Our target is the chaperone modulatory protein CbpM from Escherichia coli: MANVTVTFTITEFCLHTGISEEELNEIVGLGVVEPSEIQETTWVFDDHAAIVVQRAVRLRHELALDWPGIAVALTLMDDIAHLKQENRLLRQRLSRFVAHP

Our starting binder is an antibody Fv: VH: EVQLVQSGAEVKKPGESLKISCKGSGYSFSMHAVGWVRQMPGKGLEWMGMIDLSKSEIRYSPSFQGQVTISADKSITTAYLQWSSLKASDTAMYYCARLRAQNMIQWLDPWGQGTLVTVSS VL: DIVMTQTPLSSPVTLGQPASISCRSSQSLTGFLAARQVSWLQQRPGQPPRLLIYKVSYRASGVPDRFSGSGAGTDFTLKISRVEAEDVGVYYCMQFLEGLGTFGGGTKVEIK

Structure prediction before any mutation:
């Protein structure tokens, strides 16, 4: 069987993620989520986009922030992940100097 | 694949008009901005301005305000840069680039291949 | 207007050796957006610019890990840990804020 990318129309995506179309327009405009690069003139979304939005929705409920505030929170979470990855790489390099099997 | 494909090289005389194009494909064209960048022969990169298609806004660098017109046609996923009256000093390579936003943070990716404009007698 | 001042103008490097390129902004980039909207571009001979680093330190897709970016405030750095023949070209820093971008003057990396 061929590999198939799951895609959602606007209506399907909103049902799947639990947001309104008005909210979807806002978060696409902020760059919280992007429509699939497969479609040029209509919005379709893939399963990665659904994961991103579901995370954003959970975070918004937990923090009671508006969508711009969620965009800032997501930026800071990305920074944390990036710094953690850099820290792991540095620790791996340092662990090579520890005389231990 | 996300691509920006620009119109071909142009040879023009001073005083002539010109409109060059940048066609986007492989992404939601109306959700991003398109920026224009000039590179004069042997020189670095200069920001000219952009059209933000999601907000329907055009912003020019002060040095280019009134010198060029930026526009777009969303129906054919194409952005434009145009001059009403070319000068010899407009001889340069012109690039378009997508100004992507992620969580309000912006950067240019990808870049078009460039359009060489030569303005001479 | 923000001016980005890039040094050196030219960086001839022996293959396999490191290169370091500096970019200094005329104003401290300390706002949430301004602090994060610094990029590095590579322009190989005869080619359009290509994104290397965005958000100061994030490598773009397909960029080798020998490229790294760092900095804050007024001072930003691109490092190439081991220069390879394919790294020849001109490198530009860029800052962007509120629809207005500014490029550094460029640094030519070439093999000795």
């Amino acid at each position: 069987m061929a590999n198939v990318t799951v895609t959602f129309t606007i209506t399907e995506f909103c049902l799947h993620t639990g947001i309104s179309e008005e909210e979807l327009n806002e978060i696409v405009g902020l760059g919280v989520v992007e429509p699939s690069e497969i479609q040029e003139t209509t919005w379709v979304f893939d399963d990665h986009a659904a994961i991103v939005v579901q995370r954003a929705v959970r975070l918004r409920h937990e923090l009671a922030l508006d969508w711009p505030g969620i965009a800032v929170a997501l930026t800071l979470m990305d920074d944390i992940a990036h710094l953690k990855q850099e820290n792991r790489l540095l620790r791996q390099r340092l662990s090579r100097f520890v005389a231990h099997p | 694949e996300v691509q920006l494909v620009q119109s071909g090289a142009e040879v023009k005389k001073p005083g002539e008009s010109l409109k060059i194009s940048c066609k986007g494909s492989g992404y939601s064209f109306s959700m991003h901005a398109v920026g224009w960048v000039r590179q004069m022969p042997g020189k670095g990169l200069e920001w000219m301005g952009m059209i933000d298609l999601s907000k329907s806004e055009i912003r020019y660098s002060p040095s280019f305000q009134g010198q060029v017109t930026i526009s777009a046609d969303k129906s054919i996923t194409t952005a434009y840069l145009q001059w009403s009256s070319l000068k010899a000093s407009d001889t340069a390579m012109y690039y378009c680039a997508r100004l992507r936003a992620q969580n309000m943070i912006q950067w240019l990716d990808p870049w078009g291949q460039g359009t060489l404009v030569t303005v001479s007698s | 207007d923000i001016v980005m001042t890039q040094t050196p103008l030219s960086s001839p490097v022996t293959l396999g050796q490191p290169a370091s390129i500096s970019c200094r902004s005329s104003q401290s980039l300390t706002g949430f957006l301004a602090a994060r909207q610094v990029s590095w571009l590579q322009q190989r001979p005869g080619q359009p610019p290509r994104l290397l680093i965005y958000k100061v330190s994030y490598r773009a897709s397909g960029v080798p890990d020998r490229f790294s970016g760092s900095g804050a405030g007024t001072d930003f750095t691109l490092k190439i840990s081991r220069v390879e023949a394919e790294d020849v070209g001109v490198y530009y820093c860029m800052q962007f804020l509120e629809g207005l971008g500014t490029f550094g003057g460029g640094t030519k990396v070439e093999i000795k």

The site has two parts. VH meets target residues V28 to W43 and reaches A71 and L74, while VL follows a target helix from V72 to H82. Binder residues always carry VH or VL, and numbering is sequential along each chain. All structures and effects on binding are a prediction model's presumably reasonable guesses, not measurements.

We begin with VH S28V, VH S54F and VH M104L. The first serine touches target P35 and hydrogen-bonds to the Q39 backbone, the second has no steady partner, and the methionine lies against L30 and A71. As a result of these changes, a little predicted affinity is gained, and this becomes the running best. The valine trades the hydrogen bond for contact with target I38, the phenylalanine reaches G29, and the leucine keeps the methionine's partners. Added nonpolar contact may help, but we cannot credit any single change.

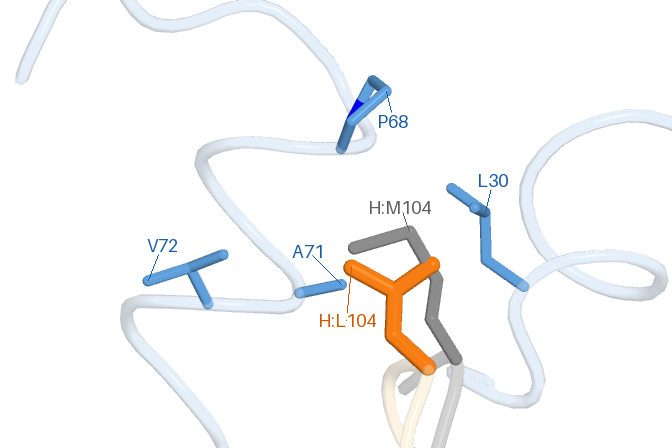
VH M104L, old side chain gray and new orange, with target L30, P68, A71 and V72 in blue. Throughout, dashed lines are the polar contacts of just the one model drawn; a bond that most other predictions lack is treated as absent in the text.

VL S57Y replaces a serine that hydrogen-bonds to target H82. With it introduced, predicted affinity falls sharply. The tyrosine rests against H82 without that bond, suggesting that a small polar group suits this spot.

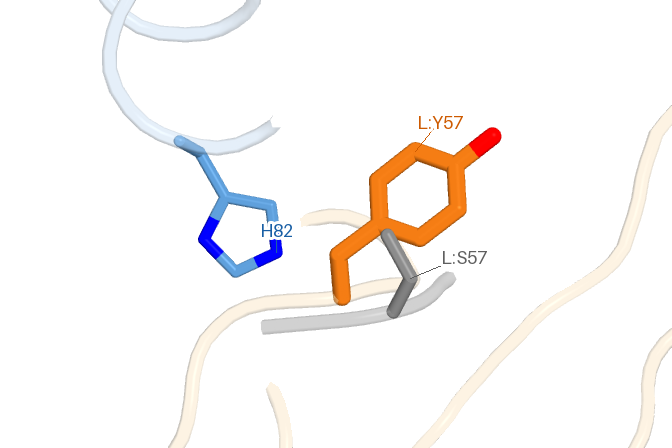
VL S57Y beside target H82.

VL Y58R replaces a tyrosine that hydrogen-bonds to target D78 and D79 and leans on H82. With it in place, the binder is predicted to match the running best, so the tyrosine stays. Arginine forms salt bridges to both aspartates, but VL S57 loses a hydrogen bond to H82, perhaps offsetting them.

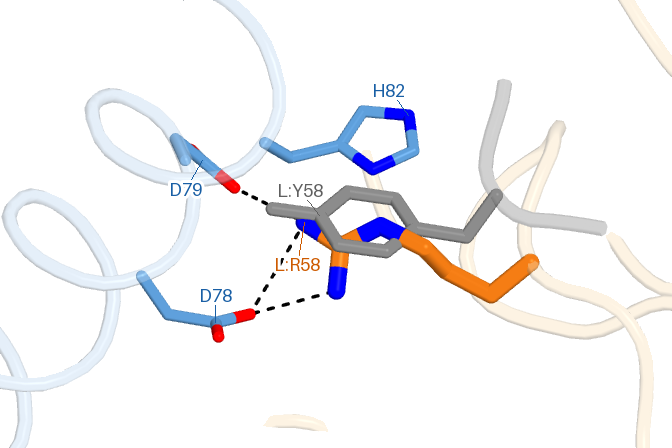
VL Y58R with target D78, D79 and H82.

Next we change the ring lying on target G29, with VH F54H. The modelled outcome is essentially no change, and phenylalanine stays. Histidine also covers G29, so either flat ring seems to serve.

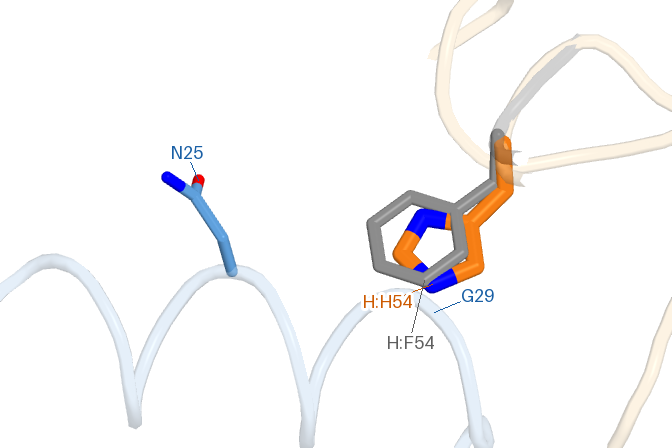
VH F54H near target N25 and G29, with the old binder laid onto the new pose.

VH L104I alters the leucine against target L30 and A71. Predicted affinity is neither gained nor lost, and we keep leucine. Isoleucine preserves both contacts and the backbone hydrogen bond to L30, which probably explains the tie.

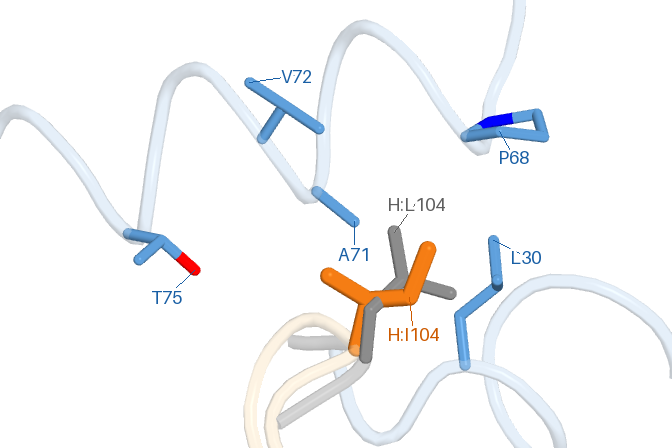
VH L104I among target L30, P68, A71, V72 and T75.

Now take VH A101N, VL F32L and VL Y58R together. The alanine grazes target L30 and G31, the phenylalanine covers V72, T75 and L76, and the tyrosine meets D78, D79 and H82. Computed affinity holds steady, and none is kept. The asparagine bonds to the target G29 backbone, and the arginine pairs with both aspartates. The leucine holds only V72, though neighbouring VL L33 picks up V72 and T75. Gains and losses may cancel.

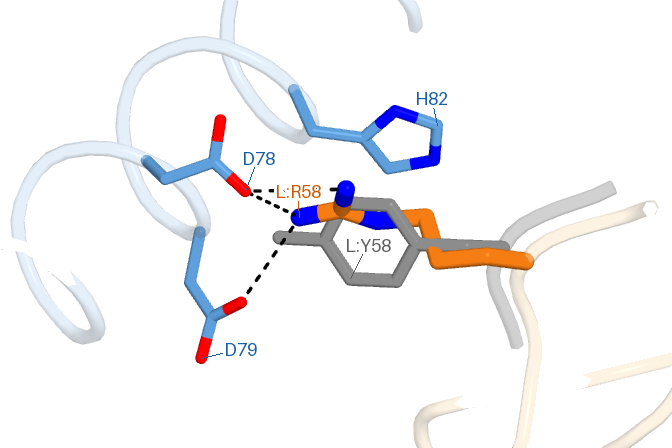
VL Y58R, one of three changes, with target D78, D79 and H82.

The same VL F32L and VL Y58R now come with VL R36H, replacing an arginine salt-bridged to target D79. This variant is predicted to underperform the running best. The histidine hydrogen-bonds to D79 and touches T75, while the other two behave much as before. Giving up that salt bridge may cost something, but the VH asparagine is also absent, so the cause is uncertain.

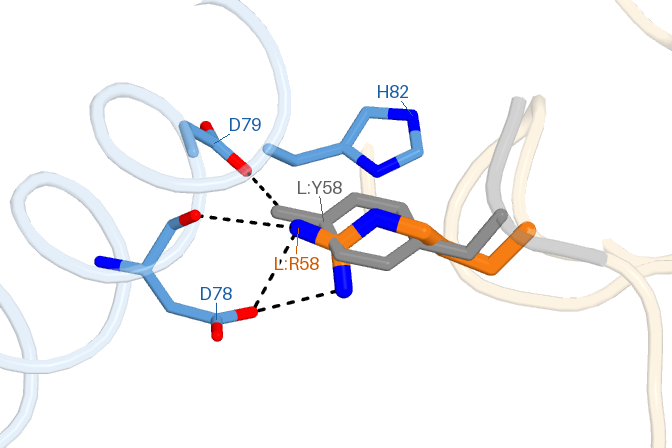
VL Y58R in this combination, beside target D78, D79 and H82.

A single change follows, VH A101I, at the alanine that grazes target L30 and G31. The predicted outcome is an improvement, giving a new running best. Isoleucine settles against L30, probably burying nonpolar surface that alanine's methyl group hardly reaches.

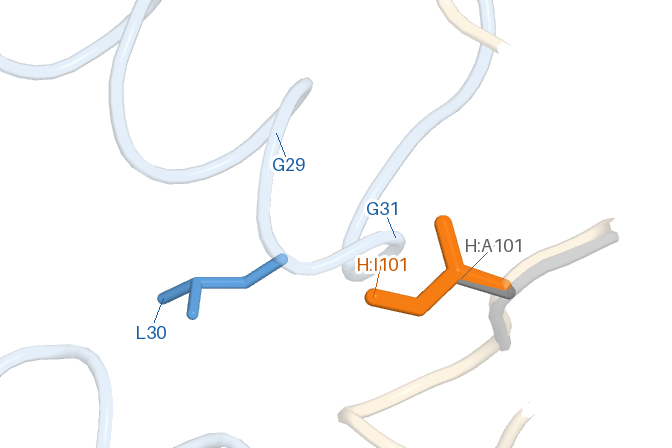
VH A101I with target G29, L30 and G31.

On this background, VL Y58R again replaces the tyrosine at target D78, D79 and H82. Expected affinity is neither gained nor lost, and tyrosine remains. Arginine makes both salt bridges and a hydrogen bond to H82. Charge pairs must shed water to form, so they may be worth no more than the tyrosine's bonds.

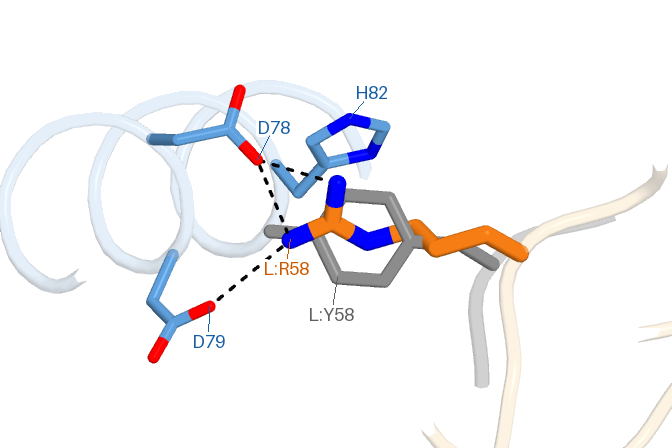
VL Y58R facing target D78, D79 and H82.

VH N103F replaces an asparagine that touches target A71 and L74 and makes backbone hydrogen bonds with L30, G31 and T75. With it introduced, modelled affinity drops steeply. The backbone bonds survive and the ring adds contact with target V32 and D78, but it leaves A71, and VH I105 loses T75. The ring may be too bulky where the two parts of the site meet.

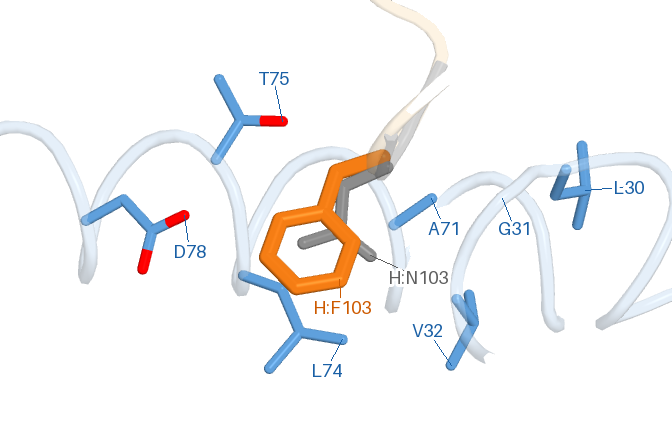
VH N103F among target L30, G31, V32, A71, L74, T75 and D78.

VL F32H changes the ring covering target V72, T75 and L76. In the prediction, this binder trails the running best. Histidine finds no lasting contact, plausibly because it is too polar for this largely hydrophobic patch.

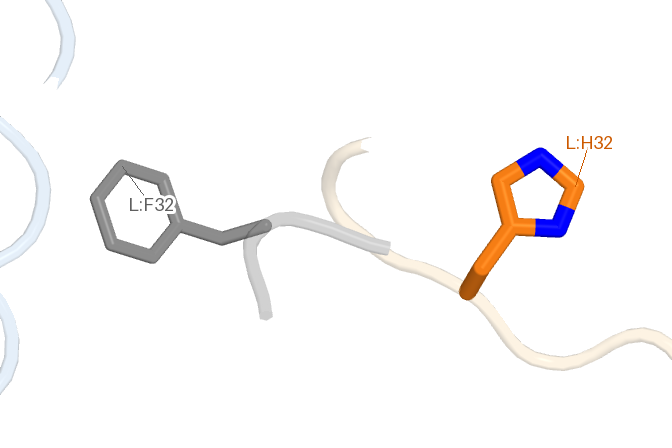
VL F32H, with the old binder laid onto the new pose and no target residue near enough to draw.

Consider VL T30D, VL R36H and VL Y58R. The threonine has no steady partner, the arginine pairs with target D79, and the tyrosine meets D78, D79 and H82. The computed outcome is a decline. The new aspartate finds no partner, the histidine hydrogen-bonds to D79, and the new arginine engages D78 and H82. Leaving D79 without a salt bridge may matter, though no change is isolated.

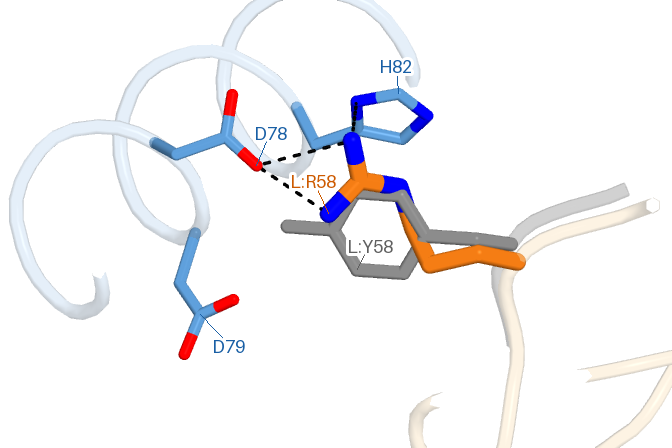
VL Y58R within this variant, with target D78, D79 and H82.

VH I101S replaces the isoleucine resting on target L30. As a result, predicted affinity is lost. Serine only brushes target G29, L30, G31 and E34, supporting the idea that nonpolar bulk helps here.

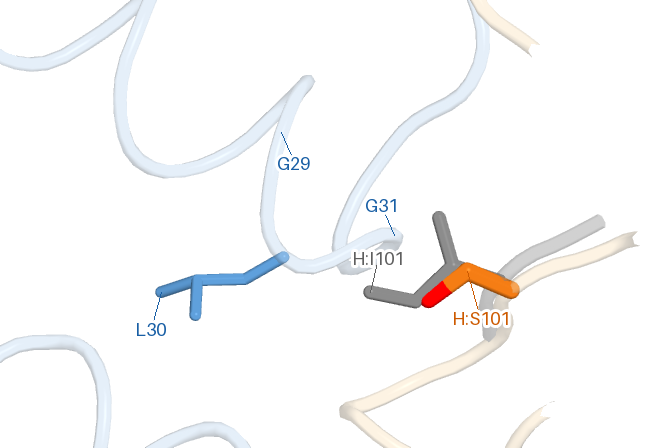
VH I101S beside target G29, L30 and G31.

VH L104I returns, at the leucine touching target L30 and A71. Modelled affinity holds level, and leucine again stays. Isoleucine keeps the same partners, so the position of the branch seems unimportant.

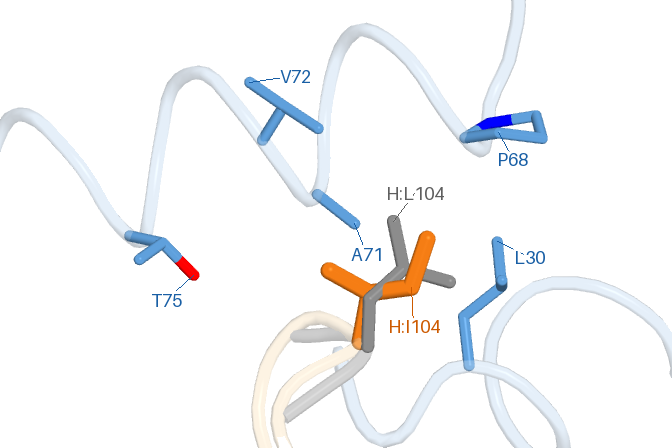
VH L104I with target L30, P68, A71, V72 and T75.

VL A35Q changes an alanine with no regular target contact. The binder is expected to match the running best, and the change is not kept. Glutamine finds no partner either, presumably why little happens.

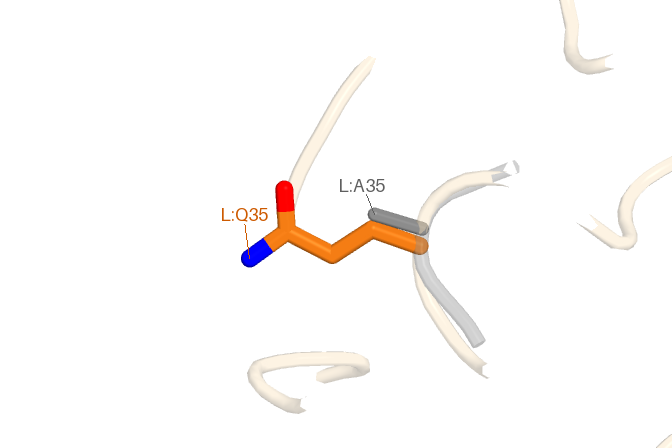
VL A35Q, with no target residue close enough to show.

Now VL F32L comes alone, at the phenylalanine spanning target V72, T75 and L76. The predicted outcome is a large decline. Leucine touches only L76, and although VL L33 takes up the other two, VH V28 loses target P35 and I38. The broad ring may steady the whole pose. An earlier combination containing this leucine tied, so its cost seems to depend on context.

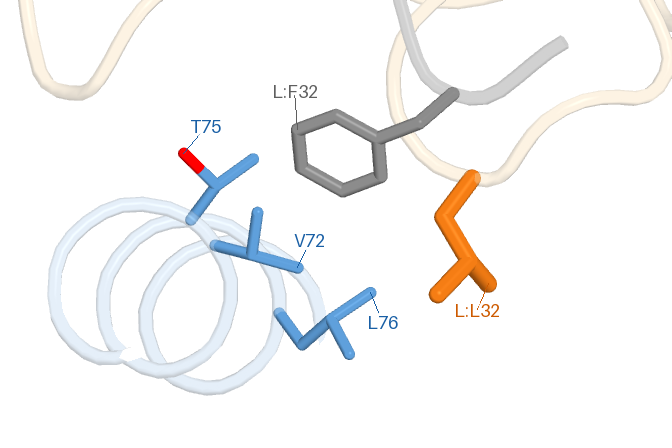
VL F32L with target V72, T75 and L76.

VH M31V replaces a methionine lying on target V28 and P35. As a result, predicted affinity is gained, and the change is kept. Valine holds both contacts and adds target W43; its compact, less flexible shape may fit this nonpolar patch more snugly.

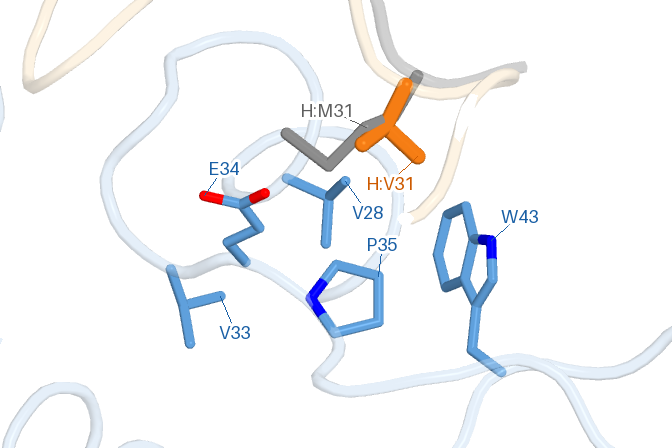
VH M31V among target V28, V33, E34, P35 and W43.

The best design overall carries VH S28V, VH M31V, VH S54F, VH A101I and VH M104L. Its interface is confidently modelled, and it is predicted to bind far better than the start: VH: EVQLVQSGAEVKKPGESLKISCKGSGYVFSVHAVGWVRQMPGKGLEWMGMIDLFKSEIRYSPSFQGQVTISADKSITTAYLQWSSLKASDTAMYYCARLRIQNLIQWLDPWGQGTLVTVSS VL: DIVMTQTPLSSPVTLGQPASISCRSSQSLTGFLAARQVSWLQQRPGQPPRLLIYKVSYRASGVPDRFSGSGAGTDFTLKISRVEAEDVGVYYCMQFLEGLGTFGGGTKVEIK

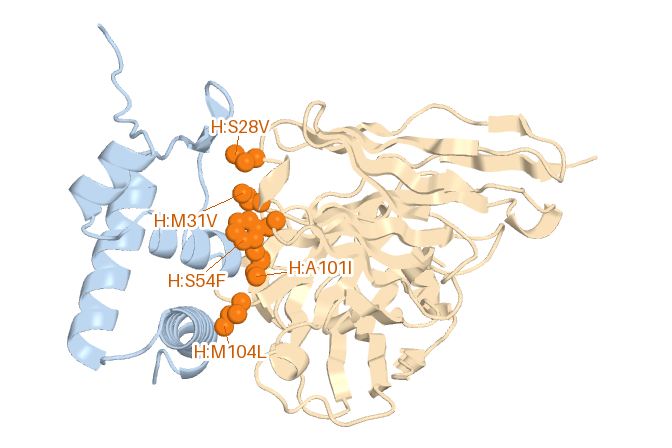
The final complex, target pale blue and binder pale orange, with side chains that differ from the start as orange spheres.

So what does CbpM want? On VH, the predictions favor nonpolar side chains: VH V31 against target V28, P35 and W43, and VH I101 against target L30. VH V28, VH F54 and VH L104 help slightly as a group, with histidine serving about as well at VH 54 and isoleucine at VH 104. VH N103 and VH L104 supply backbone hydrogen bonds around target L30.

Along the target helix, the predictions favor keeping the nonpolar ring of VL F32 over V72, T75 and L76, the small polar VL S57 at H82, and probably the positive VL R36 at D79. Tyrosine or arginine serves at VL 58. They argue against a large ring at VH 103 or VL 57, a small side chain at VH 101, and histidine or leucine as a lone change at VL 32.